Researcher: The target is a DinB family protein from Flavobacterium.

Target sequence: MKEIDELINQLEANIEFENLTDLTISKVAVGWHIDHSLKVLNGVIAVLKNSNPEEYKKKFNLMKELIFLLGFIPRGKAKAPKAVRSFEIITKEDLLSQVATAKKSSTEIQNLNSKSFFKHPHFNDLNLKETLYFLKLHTKHHLKIIDDIKKGSK

Starting nanobody: QLQLVETGGGLVKPGGSLRLSCVVSGFLYIDFRLAWVRQAPGKELEWVSSIGNFGFLTYYEDSVKGRFTISTDNAKNTLYLQMSSLKPEDTAVYYCARSDDGDSGYSYWGQGTQVTVSS

The predicted pose of the binder on its target:
Amino acid sequence: MKEIDELINQLEANIEFENLTDLTISKVAVGWHIDHSLKVLNGVIAVLKNSNPEEYKKKFNLMKELIFLLGFIPRGKAKAPKAVRSFEIITKEDLLSQVATAKKSSTEIQNLNSKSFFKHPHFNDLNLKETLYFLKLHTKHHLKIIDDIKKGSK
Amino acid sequence: QLQLVETGGGLVKPGGSLRLSCVVSGFLYIDFRLAWVRQAPGKELEWVSSIGNFGFLTYYEDSVKGRFTISTDNAKNTLYLQMSSLKPEDTAVYYCARSDDGDSGYSYWGQGTQVTVSS
């Protein structure tokens, strides 16, 4: 809970760097990483809130166990892409709105059943505790990329 | 090795429907986005729709909104585009594409499948 709140604050603090880029680190600006992290965070919390705890199915998942043990999400590798621009426009106003939603969503998690769950495409059902740990790992992943972009830009 | 293979294209009359499929094989990162991108004859590539790997963050280009539906079946590692109310303007080669780790460019591409909407 407090860790998620701190991560939201870190995302908010980086909004002023939204246009910063370093193509050797990431093909997108800082703003994209903030937007993506907030969309995942808010979307996953919404899924938790709407889940039926009685339908949660605990299943062993090797990939989940390895990533959770590792404690971070490895970065992907990219081939030389075709030049196709995404038309998703990200504004500071939109980022601030998503931060406000995330702060409200964070307070609402406290009332959720421990068997509230998020059906992860690769990890199967994640209960409340596992979902919060996943959100921590996912948000930290993008914050590390943001930090690397900031270091490369002097 | 990541591979993307599109199927389901064909010739259809205006107002008709098609369902495109894209089978994604190889190693999959847990934080990726899939998209459909099309190229009409003599035109530049045009992004059509995208979906996050969690299945709930869907996005559509304005001209296809309400007519096209993007979805995934993670058990089959398959991306879908359900196209309905097809128009001659939808005639294009449709590509399946994937972006990893916050790359708004799409780094992995299929070979494409032809969709032709004609009377």

Modeller: All structures and outcomes here are computed predictions, not laboratory measurements.

Researcher: Numbering each chain sequentially, what happens with Asp31His in the nanobody's CDR1 and Tyr106Ile in its CDR3?

Modeller: Predicted binding is reduced. Asp31 hydrogen-bonds to the target's His36, His138 and His142, while Tyr106 only grazes its Pro81 and Lys82. The mutant cannot be placed reliably on the target. Losing a carboxylate suited to that histidine cluster is the likelier cause, though the two mutations are not separated.

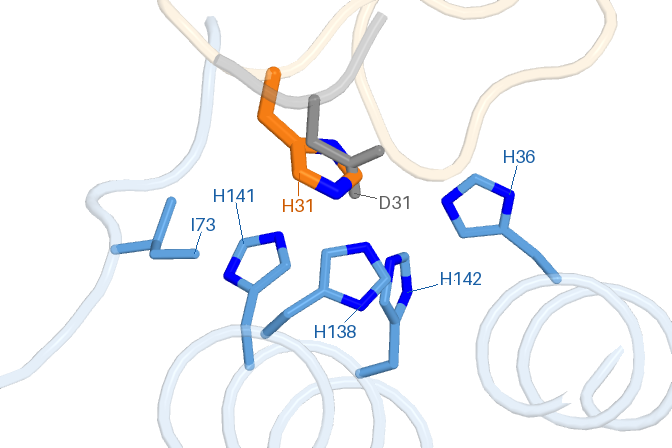
Asp31His, with the old side chain in gray, the new one in orange, and target residues including His36, His138 and His142 in blue. Dashes in these pictures mark polar contacts in a single prediction; the discussion ignores those that don't recur across predictions.

Researcher: What about Asp31Gly with Phe54Leu in CDR2?

Modeller: Computed binding goes down, and no dependable complex emerges. Glycine has no side chain to offer the histidines. Phe54 lies against the target's Val40, Phe118, His120, Pro121 and Phe134, and leucine may fit there differently, but its share of the loss is unknown.

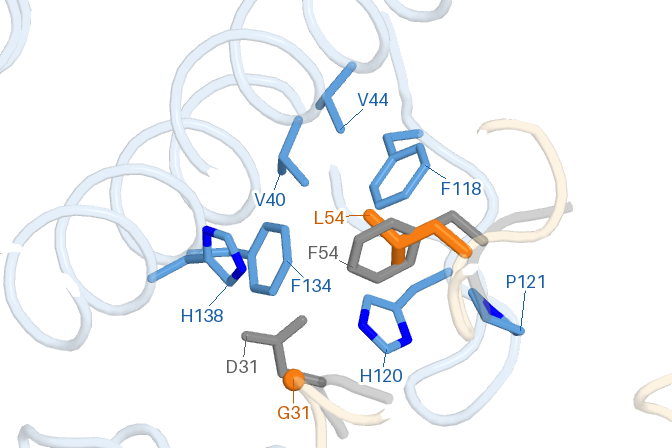
Phe54Leu, paired with Asp31Gly, shown with target Val40, Phe118, His120 and Phe134.

Researcher: And Tyr29Ser in CDR1 with Phe54Asp?

Modeller: Predicted affinity falls. Tyr29 rests on the target's Arg75 and Gly76 and hydrogen-bonds to the Arg75 backbone. Serine probably cannot reach as far, and aspartate would bring a charge into the largely nonpolar patch around binder position 54. Either could hurt, but there is no trustworthy structure to tell which.

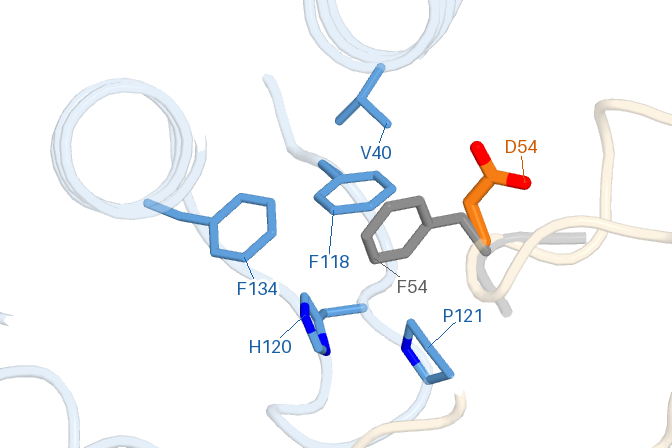
Phe54Asp laid onto the earlier design's pose, among target Val40, Phe118, His120, Pro121 and Phe134.

Researcher: What does Asp101Asn do in CDR3?

Modeller: Predicted binding is unchanged. Both side chains lie against the target's Arg75, and a hydrogen bond to its His141 gives way to one with its Gly76 backbone. The trade appears even, suggesting that the charge is dispensable here. The starting nanobody remains the best design so far.

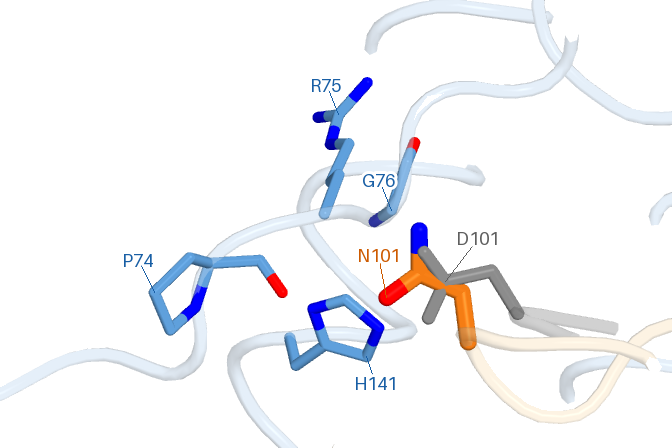
Asp101Asn beside target Arg75, Gly76 and His141.

Researcher: How does Tyr108Phe, also in CDR3, fare?

Modeller: Computed binding stays about level. Tyr108 leans on the target's Lys79, whereas phenylalanine merely brushes its Lys77. Neither the hydroxyl nor that packing seems to matter much, and tyrosine stays.

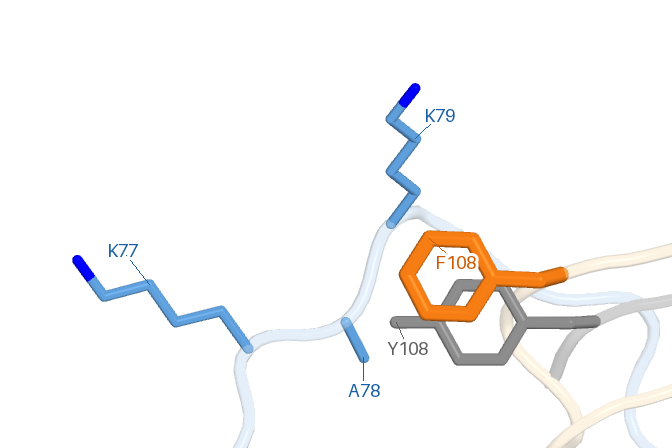
Tyr108Phe near target Lys77, Ala78 and Lys79.

Researcher: What about Phe54Trp alone?

Modeller: Predicted affinity holds steady. Tryptophan keeps the same target neighbours, reaches His138 as well, and hydrogen-bonds to His120. The site apparently has room for a larger ring, but the added contacts bring no clear gain, so the mutation is not kept.

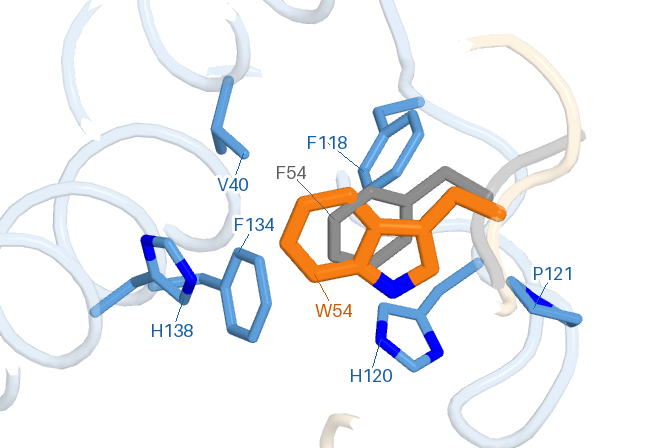
Phe54Trp among target Val40, His120, Phe134 and His138.

Researcher: And Phe56Gln, further along CDR2?

Modeller: The modelled interaction gets weaker. Phe56 covers Gly43 and Val44 on a target helix, and with glutamine the nanobody has no reliable placement. Glycine leaves a shallow spot on a helix that a flat, nonpolar ring can fill, and a flexible polar amide is probably a poor substitute.

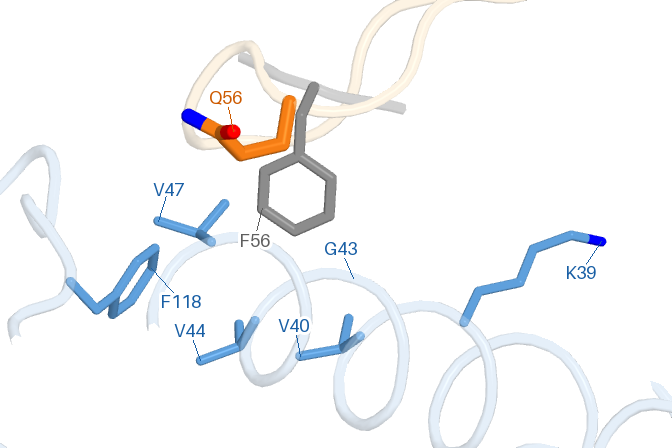
Phe56Gln laid onto the earlier design's pose, by target Gly43, Val44 and Val47.

Researcher: What comes of Ser107Thr in CDR3?

Modeller: Predicted binding is essentially the same. Both residues sit against the target's Ala78, so the extra methyl group seems tolerated without adding anything. Serine stays.

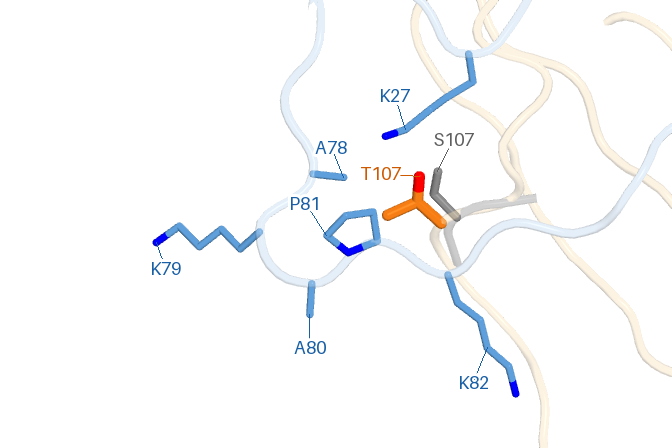
Ser107Thr beside target Ala78, Lys79 and Pro81.

Researcher: How about Phe56Pro together with Tyr106Arg?

Modeller: Computed binding drops, leaving the mutant's position uncertain. Proline removes the aromatic ring from the target's Gly43 and Val44 and may distort CDR2. Arginine puts a positive charge where Tyr106 skims the target's Pro81 and Lys82. The result agrees with Phe56Gln, although either mutation could contribute.

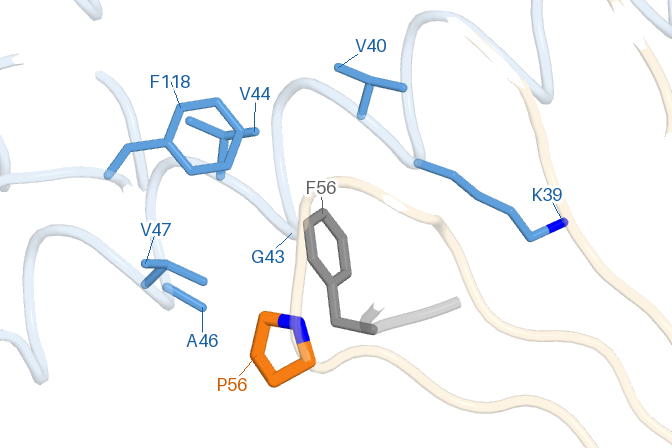
Phe56Pro with target Val40, Gly43, Val44 and Val47.

Researcher: What happens with Asp31Asn and Ser107Tyr?

Modeller: Predicted affinity falls, and the complex is too uncertain to read. Asparagine has nearly the shape of aspartate but lacks its charge, which the target's histidine cluster may favor. Tyrosine could also crowd the target's Ala78, so the loss cannot be assigned to position 31 alone.

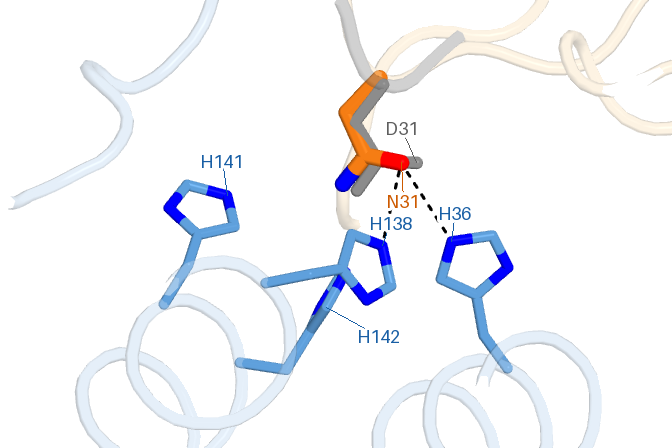
Asp31Asn facing target His36, His138, His141 and His142.

Researcher: And Phe56His with Ser104Phe in CDR3?

Modeller: Predicted binding is reduced, again without a credible complex. Histidine keeps a ring at position 56, but a smaller, more polar one. Ser104 sits against the target's Val28, where phenylalanine may be too bulky. These effects cannot be told apart.

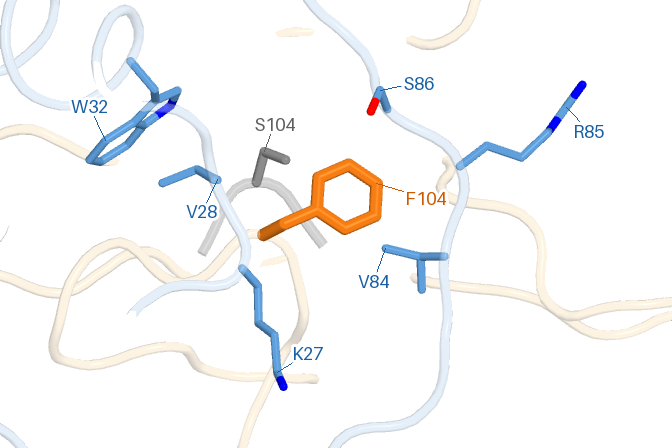
Ser104Phe near target Lys27, Val28, Trp32 and Val84.

Researcher: What does Asn53Asp do in CDR2?

Modeller: Computed binding goes up, making this mutant the best design so far. Both side chains only graze the target's Pro121 and His122. Elsewhere, the binder's Tyr106 settles against target Val84, while its Tyr29 and Asp101 lose hydrogen bonds. These contacts do not clearly explain the gain.

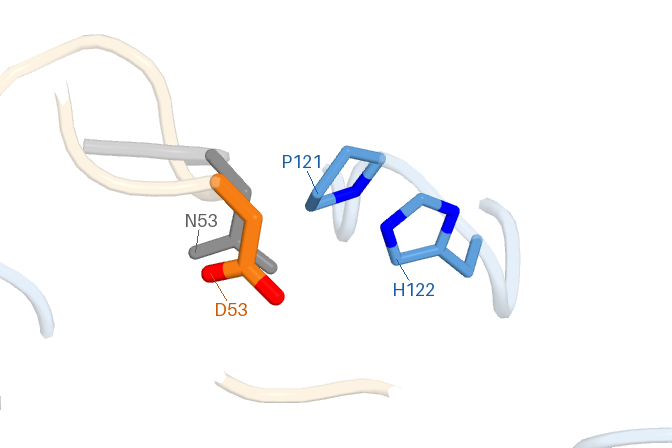
Asn53Asp beside target Pro121 and His122.

Researcher: On top of that, what about Phe32Tyr in CDR1 and Leu57Ser in CDR2?

Modeller: Predicted affinity rises, and both mutations are carried forward. Tyrosine lies against the target's His122 just as phenylalanine does, while serine largely gives up leucine's contact with its Lys39. The binder's Asp53 now hydrogen-bonds to target His36, and its Tyr29 to the backbone of target Pro74. A smaller residue at 57 may let CDR2 settle differently, but neither mutation can be credited alone.

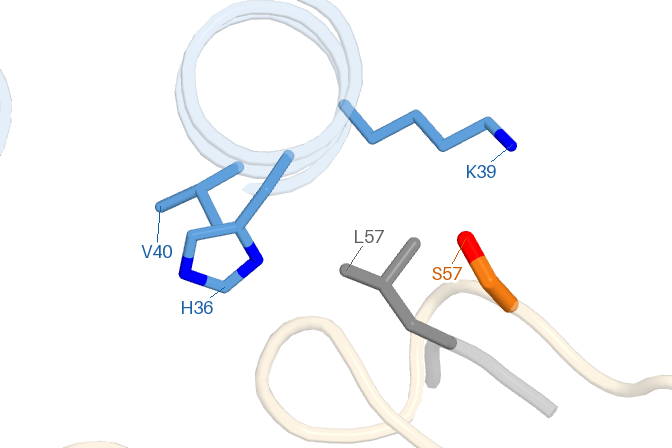
Leu57Ser with target His36, Lys39 and Val40.

Researcher: How does Asp103Arg in CDR3 fare?

Modeller: The modelled interaction gets stronger, so arginine stays. Asp103 hardly reaches the target's Lys27 and Val28, whereas Arg103 lies against its Glu88 and Ile90 and forms a salt bridge with Glu88. Length and positive charge plausibly give an underused position a partner, though other contacts shift too.

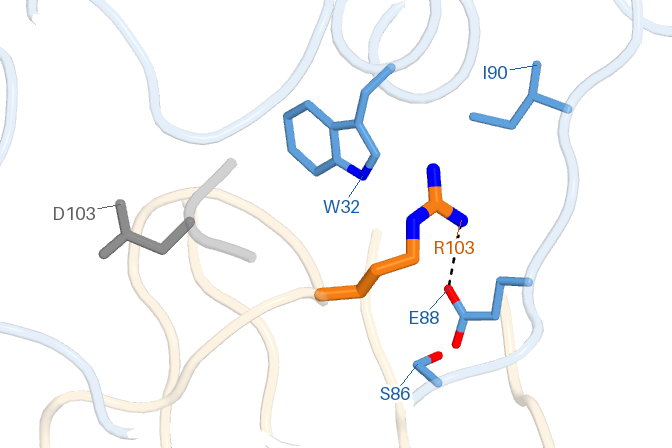
Asp103Arg, with the old binder laid onto the new pose, near target Trp32, Glu88 and Ile90.

Researcher: And Ser57Arg?

Modeller: Computed binding goes down. Serine scarcely meets the target's Lys39, but arginine presses against it, bringing positive charges together. Repulsion probably outweighs the added packing, and serine is retained.

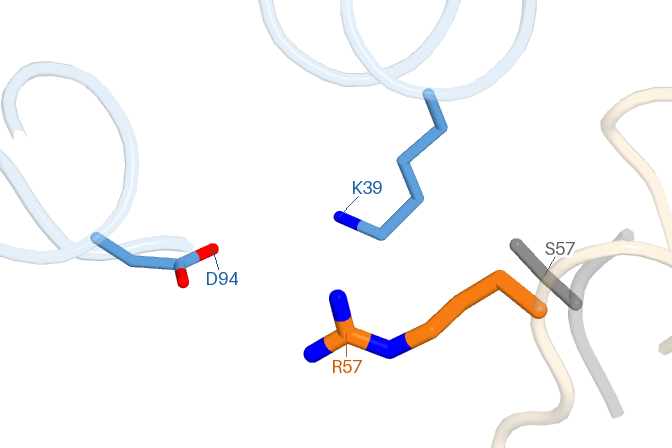
Ser57Arg with target Lys39 and Asp94.

Researcher: What comes of Asp100Tyr in CDR3?

Modeller: Predicted binding is reduced. Aspartate only brushes the target's Ala78, while tyrosine rests on its Gly76. However, the binder's Tyr29 loses contact with target Arg75 and His141, and its Asp53 comes near the like-charged target Asp35. The new ring seems to disturb more than it adds, so aspartate stays.

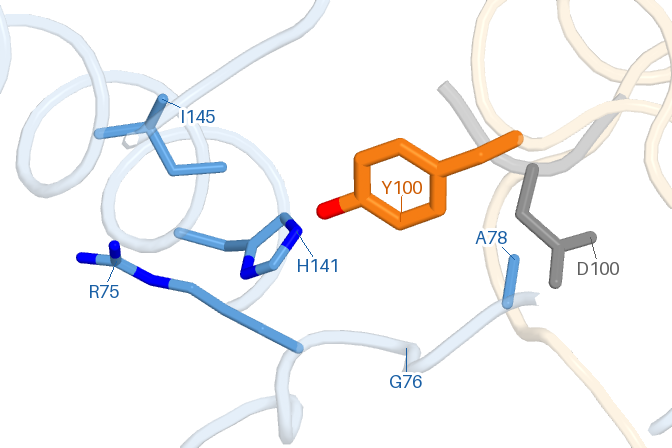
Asp100Tyr among target Arg75, Gly76, Ala78 and His141.

Researcher: How about Phe54Gln with Ser104Gly?

Modeller: Predicted binding is improved, and this becomes the best design so far. Glutamine still lies against the target's Val40 and Phe134 and, though it covers less of the patch, hydrogen-bonds to its His120. Position 104 has only slight contact either way, but glycine may free CDR3 to adjust. The binder's Leu28 and Tyr29 also gain packing, on target Met63 and Ile73 respectively. Either mutation could be responsible, but a ring at 54 appears unnecessary in this setting.

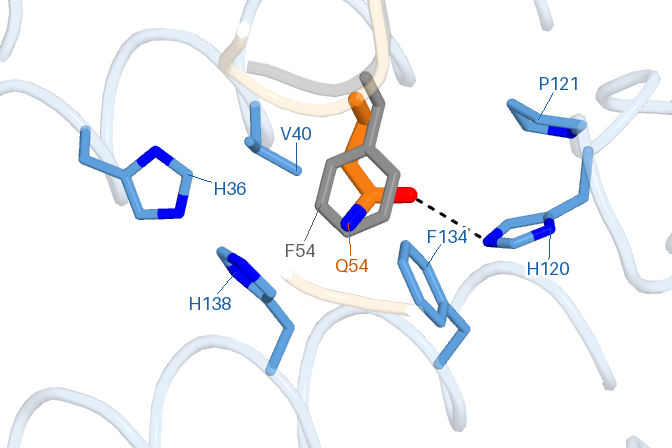
Phe54Gln among target Val40, His120, Pro121 and Phe134.

Researcher: And Ser107Asp?

Modeller: Predicted affinity falls sharply. Ser107 now sits against the target's Lys77 and hydrogen-bonds to its Lys79 backbone, whereas aspartate merely skims Lys79 and Pro81. The binder's neighbouring Tyr108 and Trp109 lose packing on that loop too. Nearby lysines might seem to invite a negative charge, but the site probably prefers a small hydroxyl that can donate a hydrogen bond, which a carboxylate cannot.

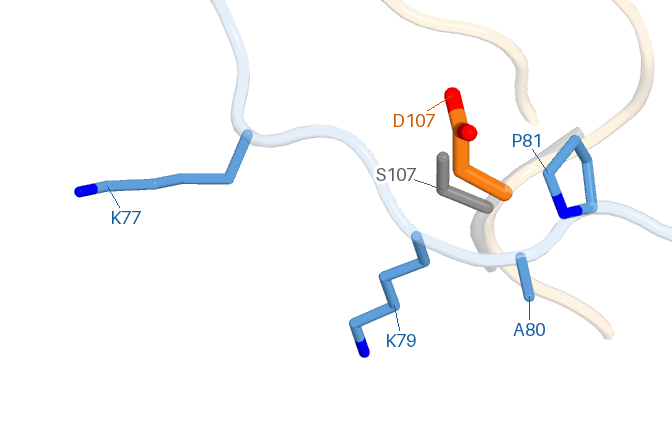
Ser107Asp beside target Lys77, Lys79, Ala80 and Pro81.

Researcher: Which design comes out best overall?

Modeller: The one carrying Phe32Tyr, Asn53Asp, Phe54Gln, Leu57Ser, Asp103Arg and Ser104Gly. Its predicted binding is far stronger than the starting nanobody's, and its interface is modelled with confidence. Here Arg103 hydrogen-bonds to the backbone of target Ile25 and Gly76 instead of pairing with Glu88, and lies near the like-charged target Arg75, so the salt bridge is an uncertain explanation for its benefit.

Final nanobody: QLQLVETGGGLVKPGGSLRLSCVVSGFLYIDYRLAWVRQAPGKELEWVSSIGDQGFSTYYEDSVKGRFTISTDNAKNTLYLQMSSLKPEDTAVYYCARSDDGRGGYSYWGQGTQVTVSS

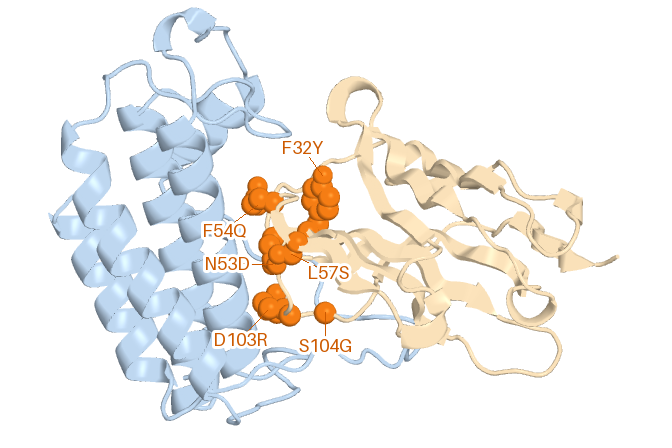
The whole final complex, with the target pale blue, the binder pale orange and the side chains that differ from the start as orange spheres.

Researcher: What does this target want from a binder?

Modeller: The predictions favor aspartate at binder position 31, facing the target's His36, His138, His141 and His142, although every replacement there comes with a second mutation. They also favor aspartate at 53 beside target His36, a nonpolar ring at 56 over target Gly43 and Val44, and arginine at 103. Position 54 accepts phenylalanine, tryptophan or, alongside Gly104, glutamine, all uncharged and able to reach target Val40 and Phe134. Position 107 suits a small hydroxyl side chain. The binder's Tyr29 and framework Trp109 add packing along the target loop from Ile73 to Val84, though their individual worth is not isolated.

The predictions argue against polar residues or proline at 56, a positive charge at 57 next to target Lys39, a bulky ring at 100 and, most strongly, a carboxylate at 107.